# Shaping an antibody Fv against a DUF4160 protein

The starting design is an antibody Fv whose VH loops sit over the target's N-terminus and neighbouring strands, while CDR-H3 and the VL loops meet its surface loops. The target is a DUF4160 domain-containing protein from Flavobacteriia.

Target sequence: MPKIAIYKFLTFFIFAYDALNEPPHLHIVKEKGNRQRSAKIWLETFKVAEKGTLNEKELNQAISLIKKNQIILIDSFNKVKNGQKITTIKLK

Starting design: VH: EVQLLESGGGLEQPGGSLRLSCVVSGFTYDNGVSNWVRQAPGKGLEWVAIIDVDFGIKYHADSVKGRFTISRDDSKNTLFLQMNNLRAEDTAVYYCTTGDSSYGYIEFDFWGQGTLVTVSS VL: DIVMTQSPLSLPVSPGEPASISCRSTQSAKRGDNNFLDWYLQKPGQSPQLLIYLASNRFSGVPDRFSGSGSGTYFTLKISRVEAEDFGVYYCVQGSQVPPTFGQGTKLEIK

The two are predicted to dock like this:
């Protein structure tokens, strides 16, 4: 389940093979922890499919970061979908 | 060097419970996953469950859903399989495995030696 | 679930001879440009070990006498010259979909 981007305490990743049959999206967690529910945001529409453990401020920050970096995040999603190894992006 | 050491196998009755443990050392993948894979005596391999090392997202095979739960303790680098409502068909050697998910698929790169679970009346 | 079928189920071979094992899937193991099919060897009394990943790539430490090929629904593992340490059961595994599924195994045994 590759981590495709990080920003401070936010980690953006793709998980599960069933997710790879969907339109471009990301899962987001706010802290390292193997028991957290992730947020899910669509990369093309910016709609929130799942909030996970993120509050509204954290969700809005994640959406803002996705909007600023949409092209490279979709490119990274497609690389993972095609079985390519990726390097985690540090967002700003 | 990656090492995986399973424990907790044994003899149990149908309907009983067991908890398997796997201590992992030397595993350093940034996008690591851990799995349980089982092998019934004289038979082939069957995937049981997966957990993401960093985020704890879990998937279970349909044959064990609702009965088995994969989990992980980050502080001890230990993988668990809680096995409830055991059946005779759960009799197998249980392997823990670790692998890299950077390619977006499941790889079983490193395997433990296995622990035997026997379910019989 | 994708069903993986191996052939042959038993392959008697003398050391020094070539060996070839096939694996067929009920659905394509290809996702995007890559084939998510791996090969494992389980030696007698041992746990499985990874040989080939993504259909054709040798895992670290695997001798070059092992080669994988194929695409889509049909894959082949070849051993150019079988060595004594190569005997055991070979499994193909698809990872293109959850659950990952194993072939039933091919036993490579001394003729």
């Amino acid at each position: 389940m590759p981590k495709i981007a990080i920003y401070k305490f936010l980690t953006f990743f793709i998980f599960a093979y069933d997710a790879l049959n969907e339109p471009p999206h990301l899962h987001i967690v706010k802290e390292k922890g193997n028991r957290q529910r992730s947020a899910k945001i669509w990369l093309e529409t910016f709609k929130v499919a799942e909030k996970g453990t993120l509050n509204e401020k954290e969700l809005n920050q994640a959406i803002s970061l996705i909007k600023k970096n949409q092209i490279i995040l979709i490119d990274s999603f497609n690389k993972v979908k095609n079985g390519q190894k990726i390097t985690t992006i540090k967002l700003k | 060097e990656v090492q995986l050491l399973e424990s907790g196998g044994g003899l149990e009755q149908p309907g009983g419970s067991l908890r398997l443990s796997c201590v992992v050392s030397g595993f350093t993948y940034d996008n690591g996953v851990s799995n349980w894979v089982r092998q019934a005596p004289g038979k082939g391999l069957e995937w049981v469950a997966i957990i993401d090392v960093d985020f704890g997202i879990k998937y279970h095979a349909d044959s064990v859903k609702g009965r088995f739960t994969i989990s992980r303790d980050d502080s001890k680098n230990t993988l668990f399989l809680q096995m409830n409502n055991l059946r005779a068909e759960d009799t197998a050697v249980y392997y823990c495995t670790t692998g890299d998910s950077s390619y977006g698929y499941i790889e079983f790169d490193f395997w433990g030696q296995g622990t035997l679970v026997t379910v019989s009346s | 679930d994708i069903v993986m079928t191996q052939s042959p189920l038993s392959l008697p071979v003398s050391p020094g001879e070539p060996a070839s094992i096939s694996c067929r899937s009920t659905q394509s193991a290809k996702r995007g440009d890559n084939n998510f099919l791996d090969w494992y060897l389980q030696k007698p009394g041992q746990s499985p070990q990874l040989l080939i990943y993504l259909a054709s790539n040798r895992f670290s430490g695997v001798p070059d006498r092992f080669s994988g090929s194929g695409s889509g629904t049909y894959f082949t593992l070849k051993i150019s010259r079988v060595e004594a340490e190569d005997f055991g059961v070979y499994y193909c595994v698809q990872g293109s979909q959850v659950p990952p599924t194993f072939g039933q195994g091919t036993k490579l045994e001394i003729k």

Every structure and binding outcome here comes from computation, not experiment. Numbering is sequential along each chain. Binder residues are marked VH or VL, and unmarked residues belong to the target.

## Contacts with F15 and the N82–K85 stretch

Round 1 tests VH Y103E, which is predicted to diminish binding. The CDR-H3 tyrosine lies against K85, whereas the glutamate variant cannot be placed reliably. A charge opposite to the lysine's apparently does not replace a broad ring.

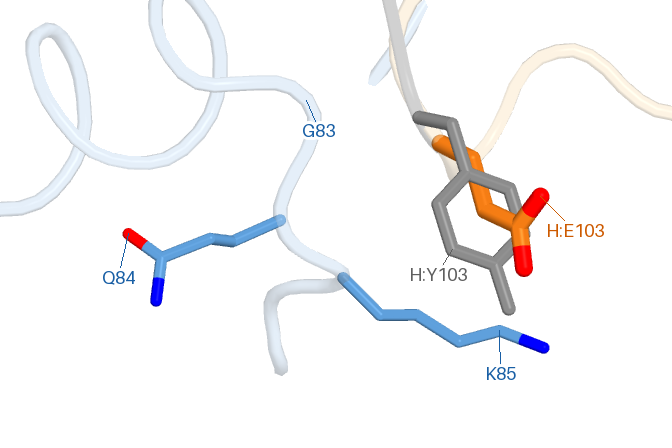
VH Y103E near G83, Q84 and K85, with the old side chain gray, the new one orange and target residues blue. Dashes in these pictures mark polar contacts in a single prediction; some don't hold up in repeat predictions, and the text doesn't count them.

In round 2, VH Y59F in CDR-H2 leaves predicted binding about level. Either ring rests on F15, suggesting that the hydroxyl adds little. The tyrosine stays.

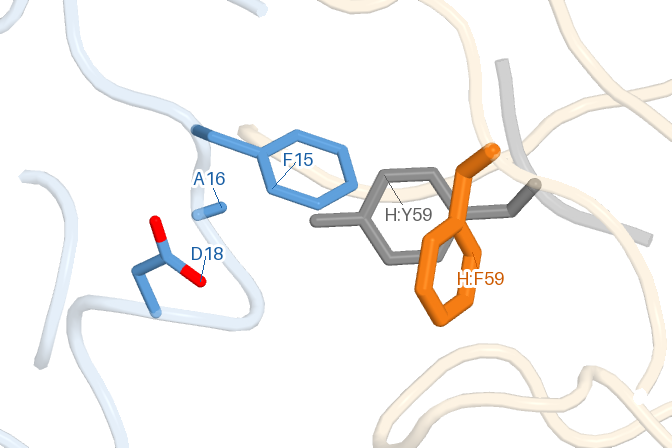
VH Y59F near F15, A16 and D18.

Round 3 brings VL N34K in CDR-L1, with essentially no predicted change in binding. A hydrogen bond to the N82 backbone gives way to packing on G83, seemingly an even trade. The starting design remains the best design so far.

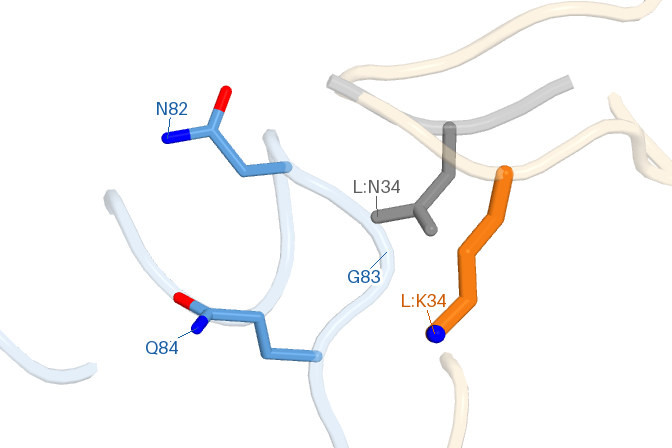
VL N34K near N82, G83 and Q84.

## The N-terminus, the strands and Y17

Round 4 pairs VH F55L with VH I106P, and together they are predicted to boost binding. The phenylalanine contacts K3, T11 and V29, while the smaller leucine settles on T11 and F13. Proline, which has no backbone NH, loses the isoleucine's hydrogen bond and packing with Y17. Leucine may fit the strands well enough to offset that loss, but this round cannot separate the edits. Both carry forward.

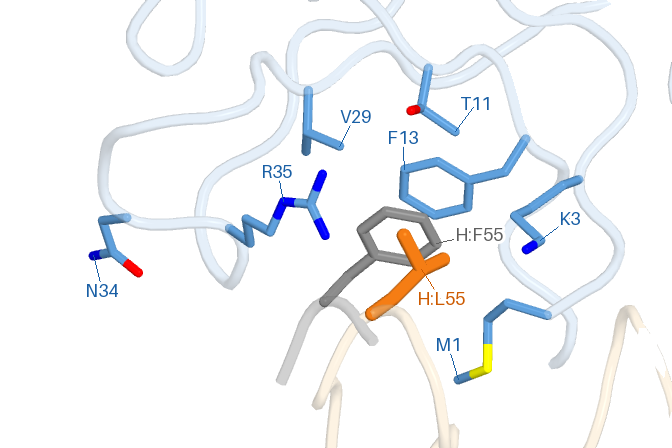
VH F55L among M1, K3, T11, F13 and V29.

VH N31L and VL N34V, combined in round 5, are predicted to diminish binding. The asparagines hydrogen-bond to the backbones of K3 and N82, respectively. Hydrocarbon side chains cannot do this, and the variant finds no dependable pose. Either edit could be responsible, and neither is kept.

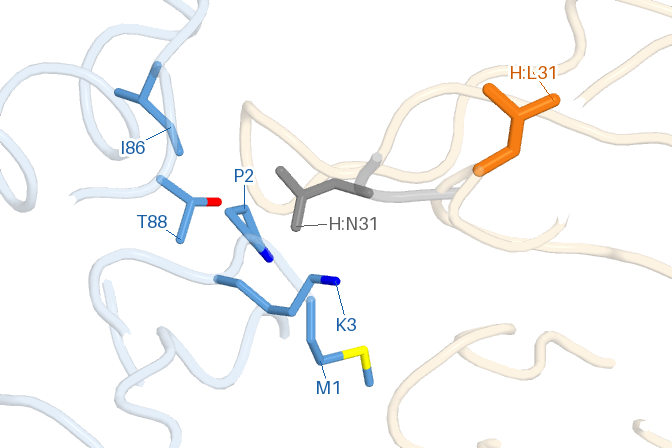
VH N31L near P2, K3 and T88, with the variant laid onto the earlier design's pose.

In round 6, VH N31T with VH Y105M is also predicted to diminish binding. Threonine loses the asparagine's bond to K3, and methionine packs on A16 where tyrosine packed on Y17. VL Q97 gains contact with L20, but VH D30 releases K3 and VH I57 leaves M1. A looser hold on the N-terminus may explain the result, and the pair is dropped.

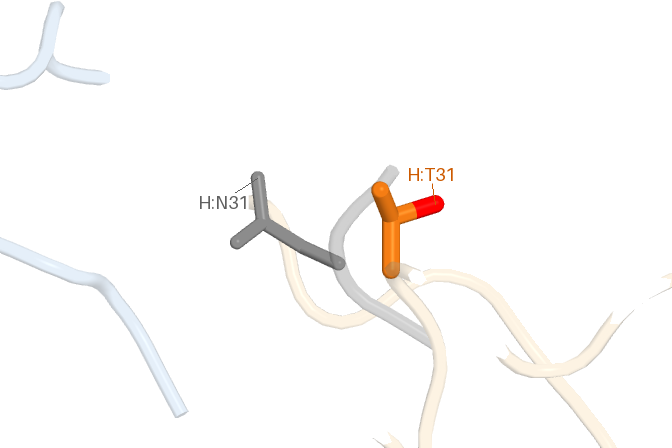
VH N31T, with the old binder laid onto the new pose and no target residue close enough to draw.

Round 7 combines VH Y103S and VL R31Y, which are predicted to diminish binding sharply. The original residues pack on K85 and L20, respectively, and the variant has no reliable placement. As in round 1, losing the ring may matter, though the arginine's replacement could contribute too. The round 4 design stands.

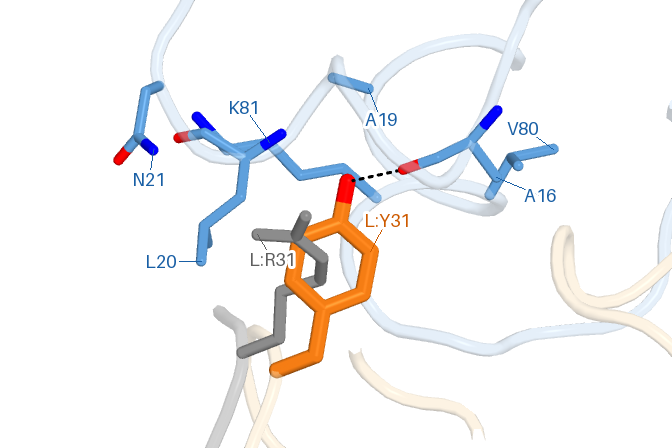
VL R31Y near A16, L20, V80 and K81.

For round 8, VH I50V joins VH P106I, and the pair is predicted to boost binding. Valine reaches M1, which the larger isoleucine did not steadily touch, while restored VH I106 regains its backbone bond and packing with Y17. VH S101 lets go of M1, but VH D30 and VH N31 now hydrogen-bond to T88, and VH S102 pairs backbones with I86. The Fv seems to reseat, with neither edit isolated as the cause. This becomes the best design so far.

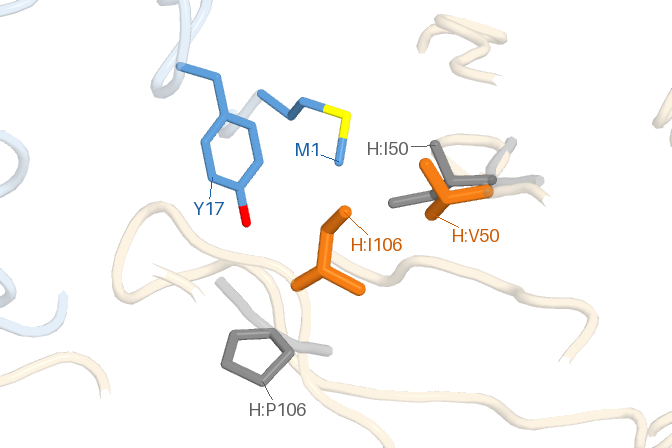
VH P106I and VH I50V with M1 and Y17, the old binder laid onto the new pose.

## CDR-H3 and CDR-H2

VH G104M, in round 9, is predicted to diminish binding greatly. Glycine only grazes P2, A16 and V80, yet methionine makes no lasting contact. Although VH D100 gains a salt bridge with K85, CDR-H1 loses its bonds to T88 and packing on P2. The loop probably needs glycine's small size or flexibility, and glycine stays.

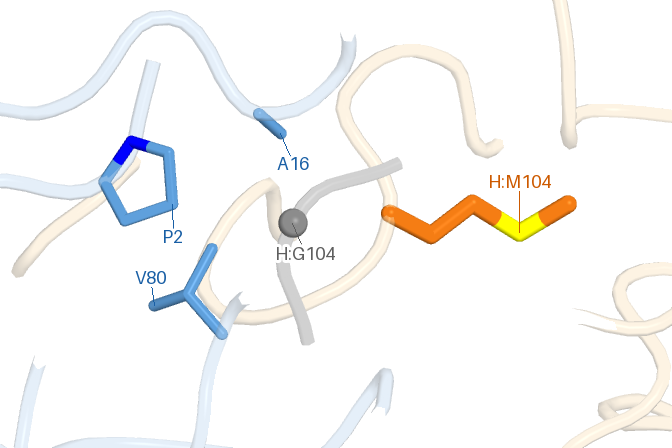
VH G104M near P2, A16 and V80.

Round 10 tries VH L55F with VH I106P, and the pair is predicted to diminish binding steeply. The ring reaches V29 instead of F13, proline again gives up Y17, and the CDR-H1 bonds to T88 disappear. Both edits are discarded.

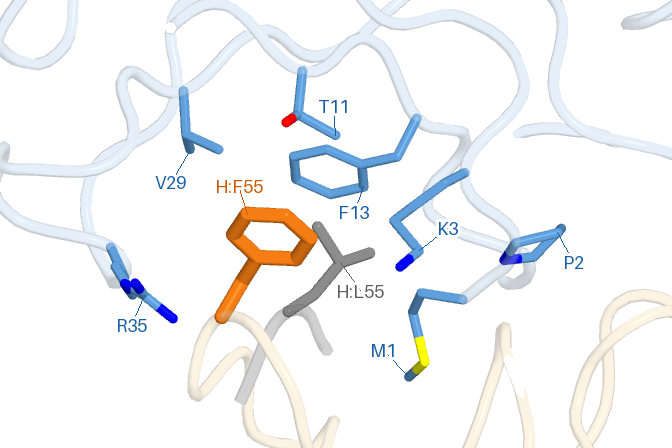
VH L55F among K3, T11, F13 and V29.

Round 11 makes VH L55F alone, which is again predicted to diminish binding greatly. Phenylalanine keeps the leucine's partners and adds V29, and VH S101 regains M1. However, VH N31 loses T88, VH I57 loses M1, and VH S102 loses I86. The bulkier ring appears to improve its own packing at its neighbours' expense, so leucine remains.

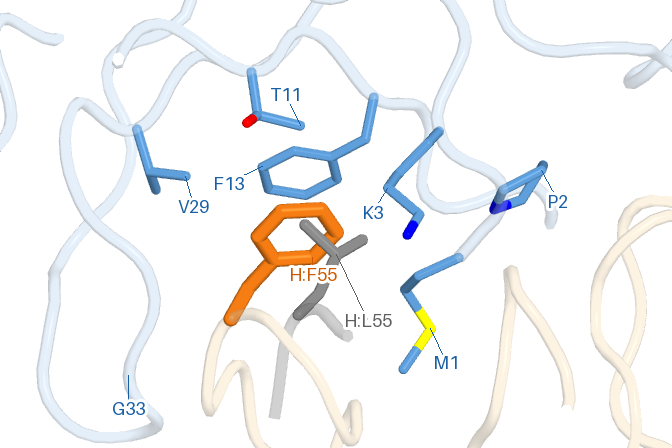
VH L55F near K3, T11, F13, V29 and G33.

In round 12, VH I57L together with VH I106P is predicted to diminish binding severely. Leucine retains M1, F13 and F15 and adds Q36, while proline merely brushes Y17. The weakened Y17 contact is a plausible cause, although altered branching at VH 57 may also count. The round 8 design holds.

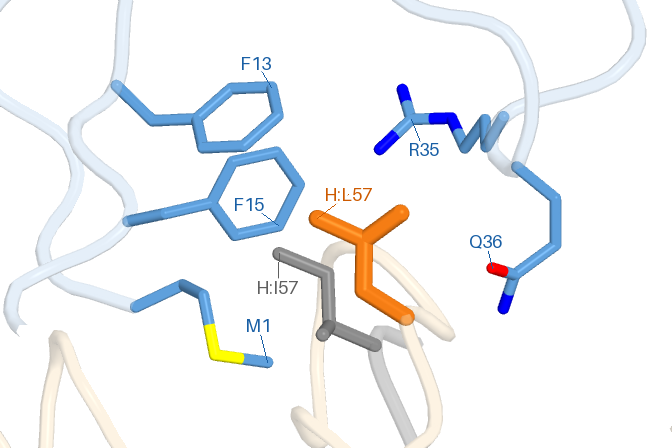
VH I57L near M1, F13, F15 and Q36.

Round 13 reverses a CDR-H3 charge with VH E107K, which is predicted to boost binding. Neither residue steadily touches the target. Elsewhere, VL R31 gains hydrogen bonds to the V80 and K81 backbones, while VH L55 leaves T11 and VH Y103 leaves Q84. The effect seems indirect, and the contacts do not reveal its cause. The lysine carries forward.

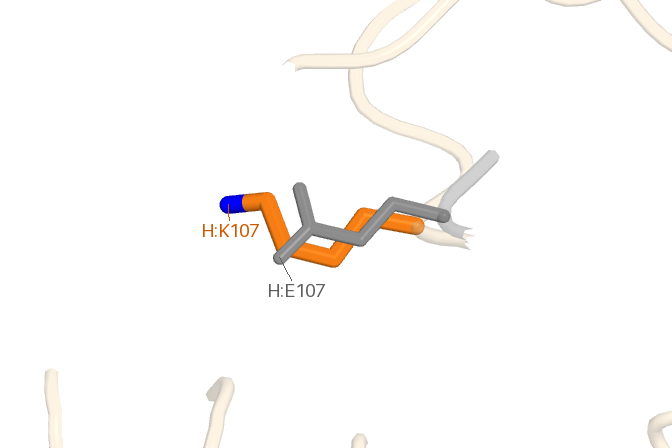
VH E107K, with no target residue close enough to draw.

## CDR-L1 and the strand surface

With VL D33T in round 14, predicted binding hardly moves. Aspartate skims N82, whereas threonine packs on it and bonds to it through its own backbone. The closer contact brings no evident advantage, and aspartate is retained.

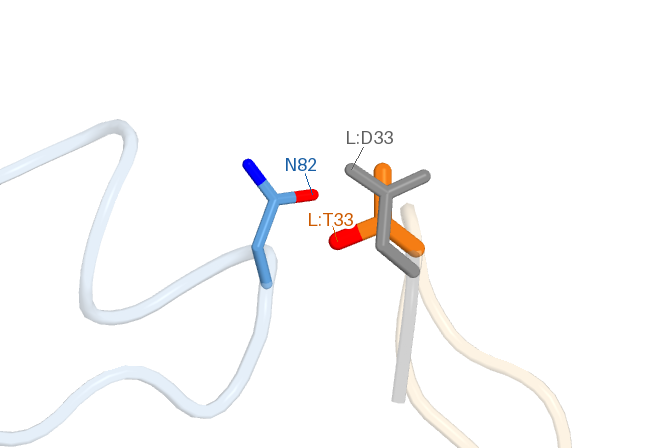
VL D33T beside N82.

Round 15 revisits VH L55F, now alongside VH K107, and it is predicted to diminish binding heavily. The ring adds T11 and V29 to the leucine's K3 and F13, and VH D54 gains a salt bridge with K32. Yet CDR-H1 loses bonds to T88, and VL R31 loses its bond to V80. Extra bulk again seems to unsettle other loops, so the edit is dropped.

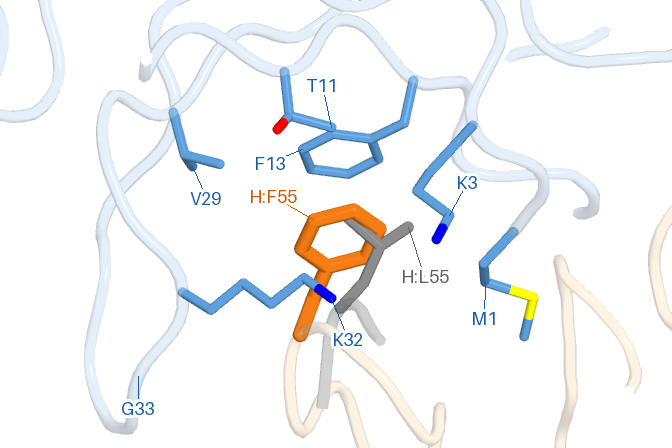
VH L55F near K3, T11, F13, V29 and K32.

Round 16 introduces VL F36E, which is predicted to boost binding. Phenylalanine packs on G83, which glutamate scarcely touches. VL R31 now bonds to the A16 backbone and packs on A16 and K81, while VH N31 loses its bond to T88, and VH D54 and VH L55 stop packing on K3. Removing the ring may let CDR-L1 settle differently, or the negative charge may suit this lysine-rich region. The edit is kept.

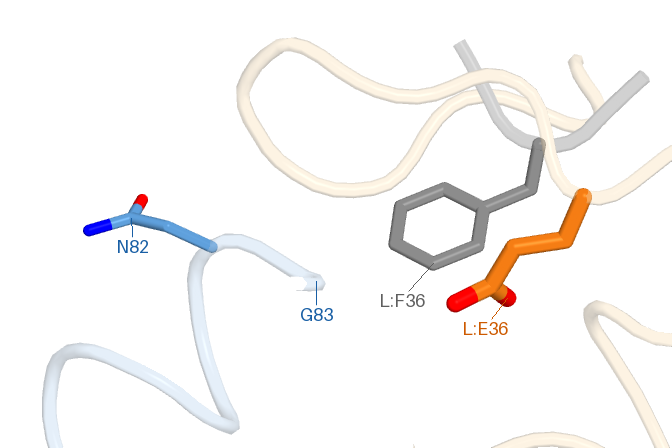
VL F36E near N82 and G83.

## The assembled interface

The round 16 design is the best overall, differing from the start by VH I50V, VH F55L, VH E107K and VL F36E. Its interface is modelled with confidence, and its predicted binding is far stronger than the starting design's.

Final design: VH: EVQLLESGGGLEQPGGSLRLSCVVSGFTYDNGVSNWVRQAPGKGLEWVAVIDVDLGIKYHADSVKGRFTISRDDSKNTLFLQMNNLRAEDTAVYYCTTGDSSYGYIKFDFWGQGTLVTVSS VL: DIVMTQSPLSLPVSPGEPASISCRSTQSAKRGDNNELDWYLQKPGQSPQLLIYLASNRFSGVPDRFSGSGSGTYFTLKISRVEAEDFGVYYCVQGSQVPPTFGQGTKLEIK

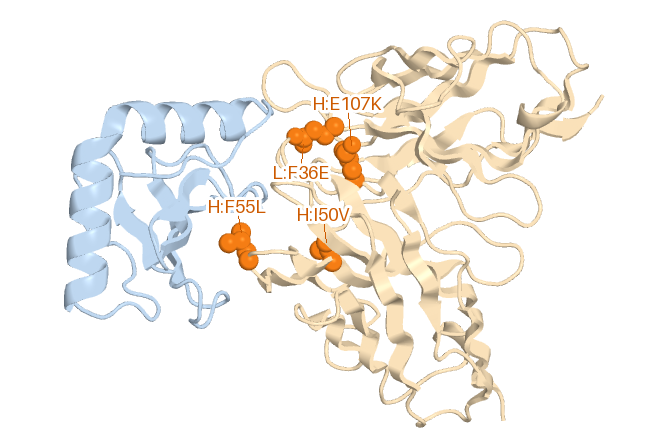
The final complex, with the target pale blue, the binder pale orange and side chains that differ from the start as orange spheres.

## What this target wants

Around K3 and T88, the predictions favor polar partners: VH D30 and VH N31 for hydrogen bonds, and VH D54 for a salt bridge with K3. The M1, F13 and F15 patch suits hydrophobic packing from VH L55, VH I57 and a ring at VH 59. Y17 is held by the side chain and backbone of VH I106, helped by VL G95 and VL V98. VH S102 pairs with the I86 backbone, VH Y103 lays its ring on K85, and the long VL R31 spans A16 and K81–G83.

The predictions also favor lysine at VH 107 and glutamate at VL 36, despite little direct contact, and valine at VH 50, though it is never tested alone. They argue against phenylalanine at VH 55, methionine in place of VH G104 and glutamate at VH 103. Replacing VH N31 or putting proline at VH 106 looks risky, but that evidence comes only from paired edits. On this target, an added contact is worth little if it pulls the other loops out of place.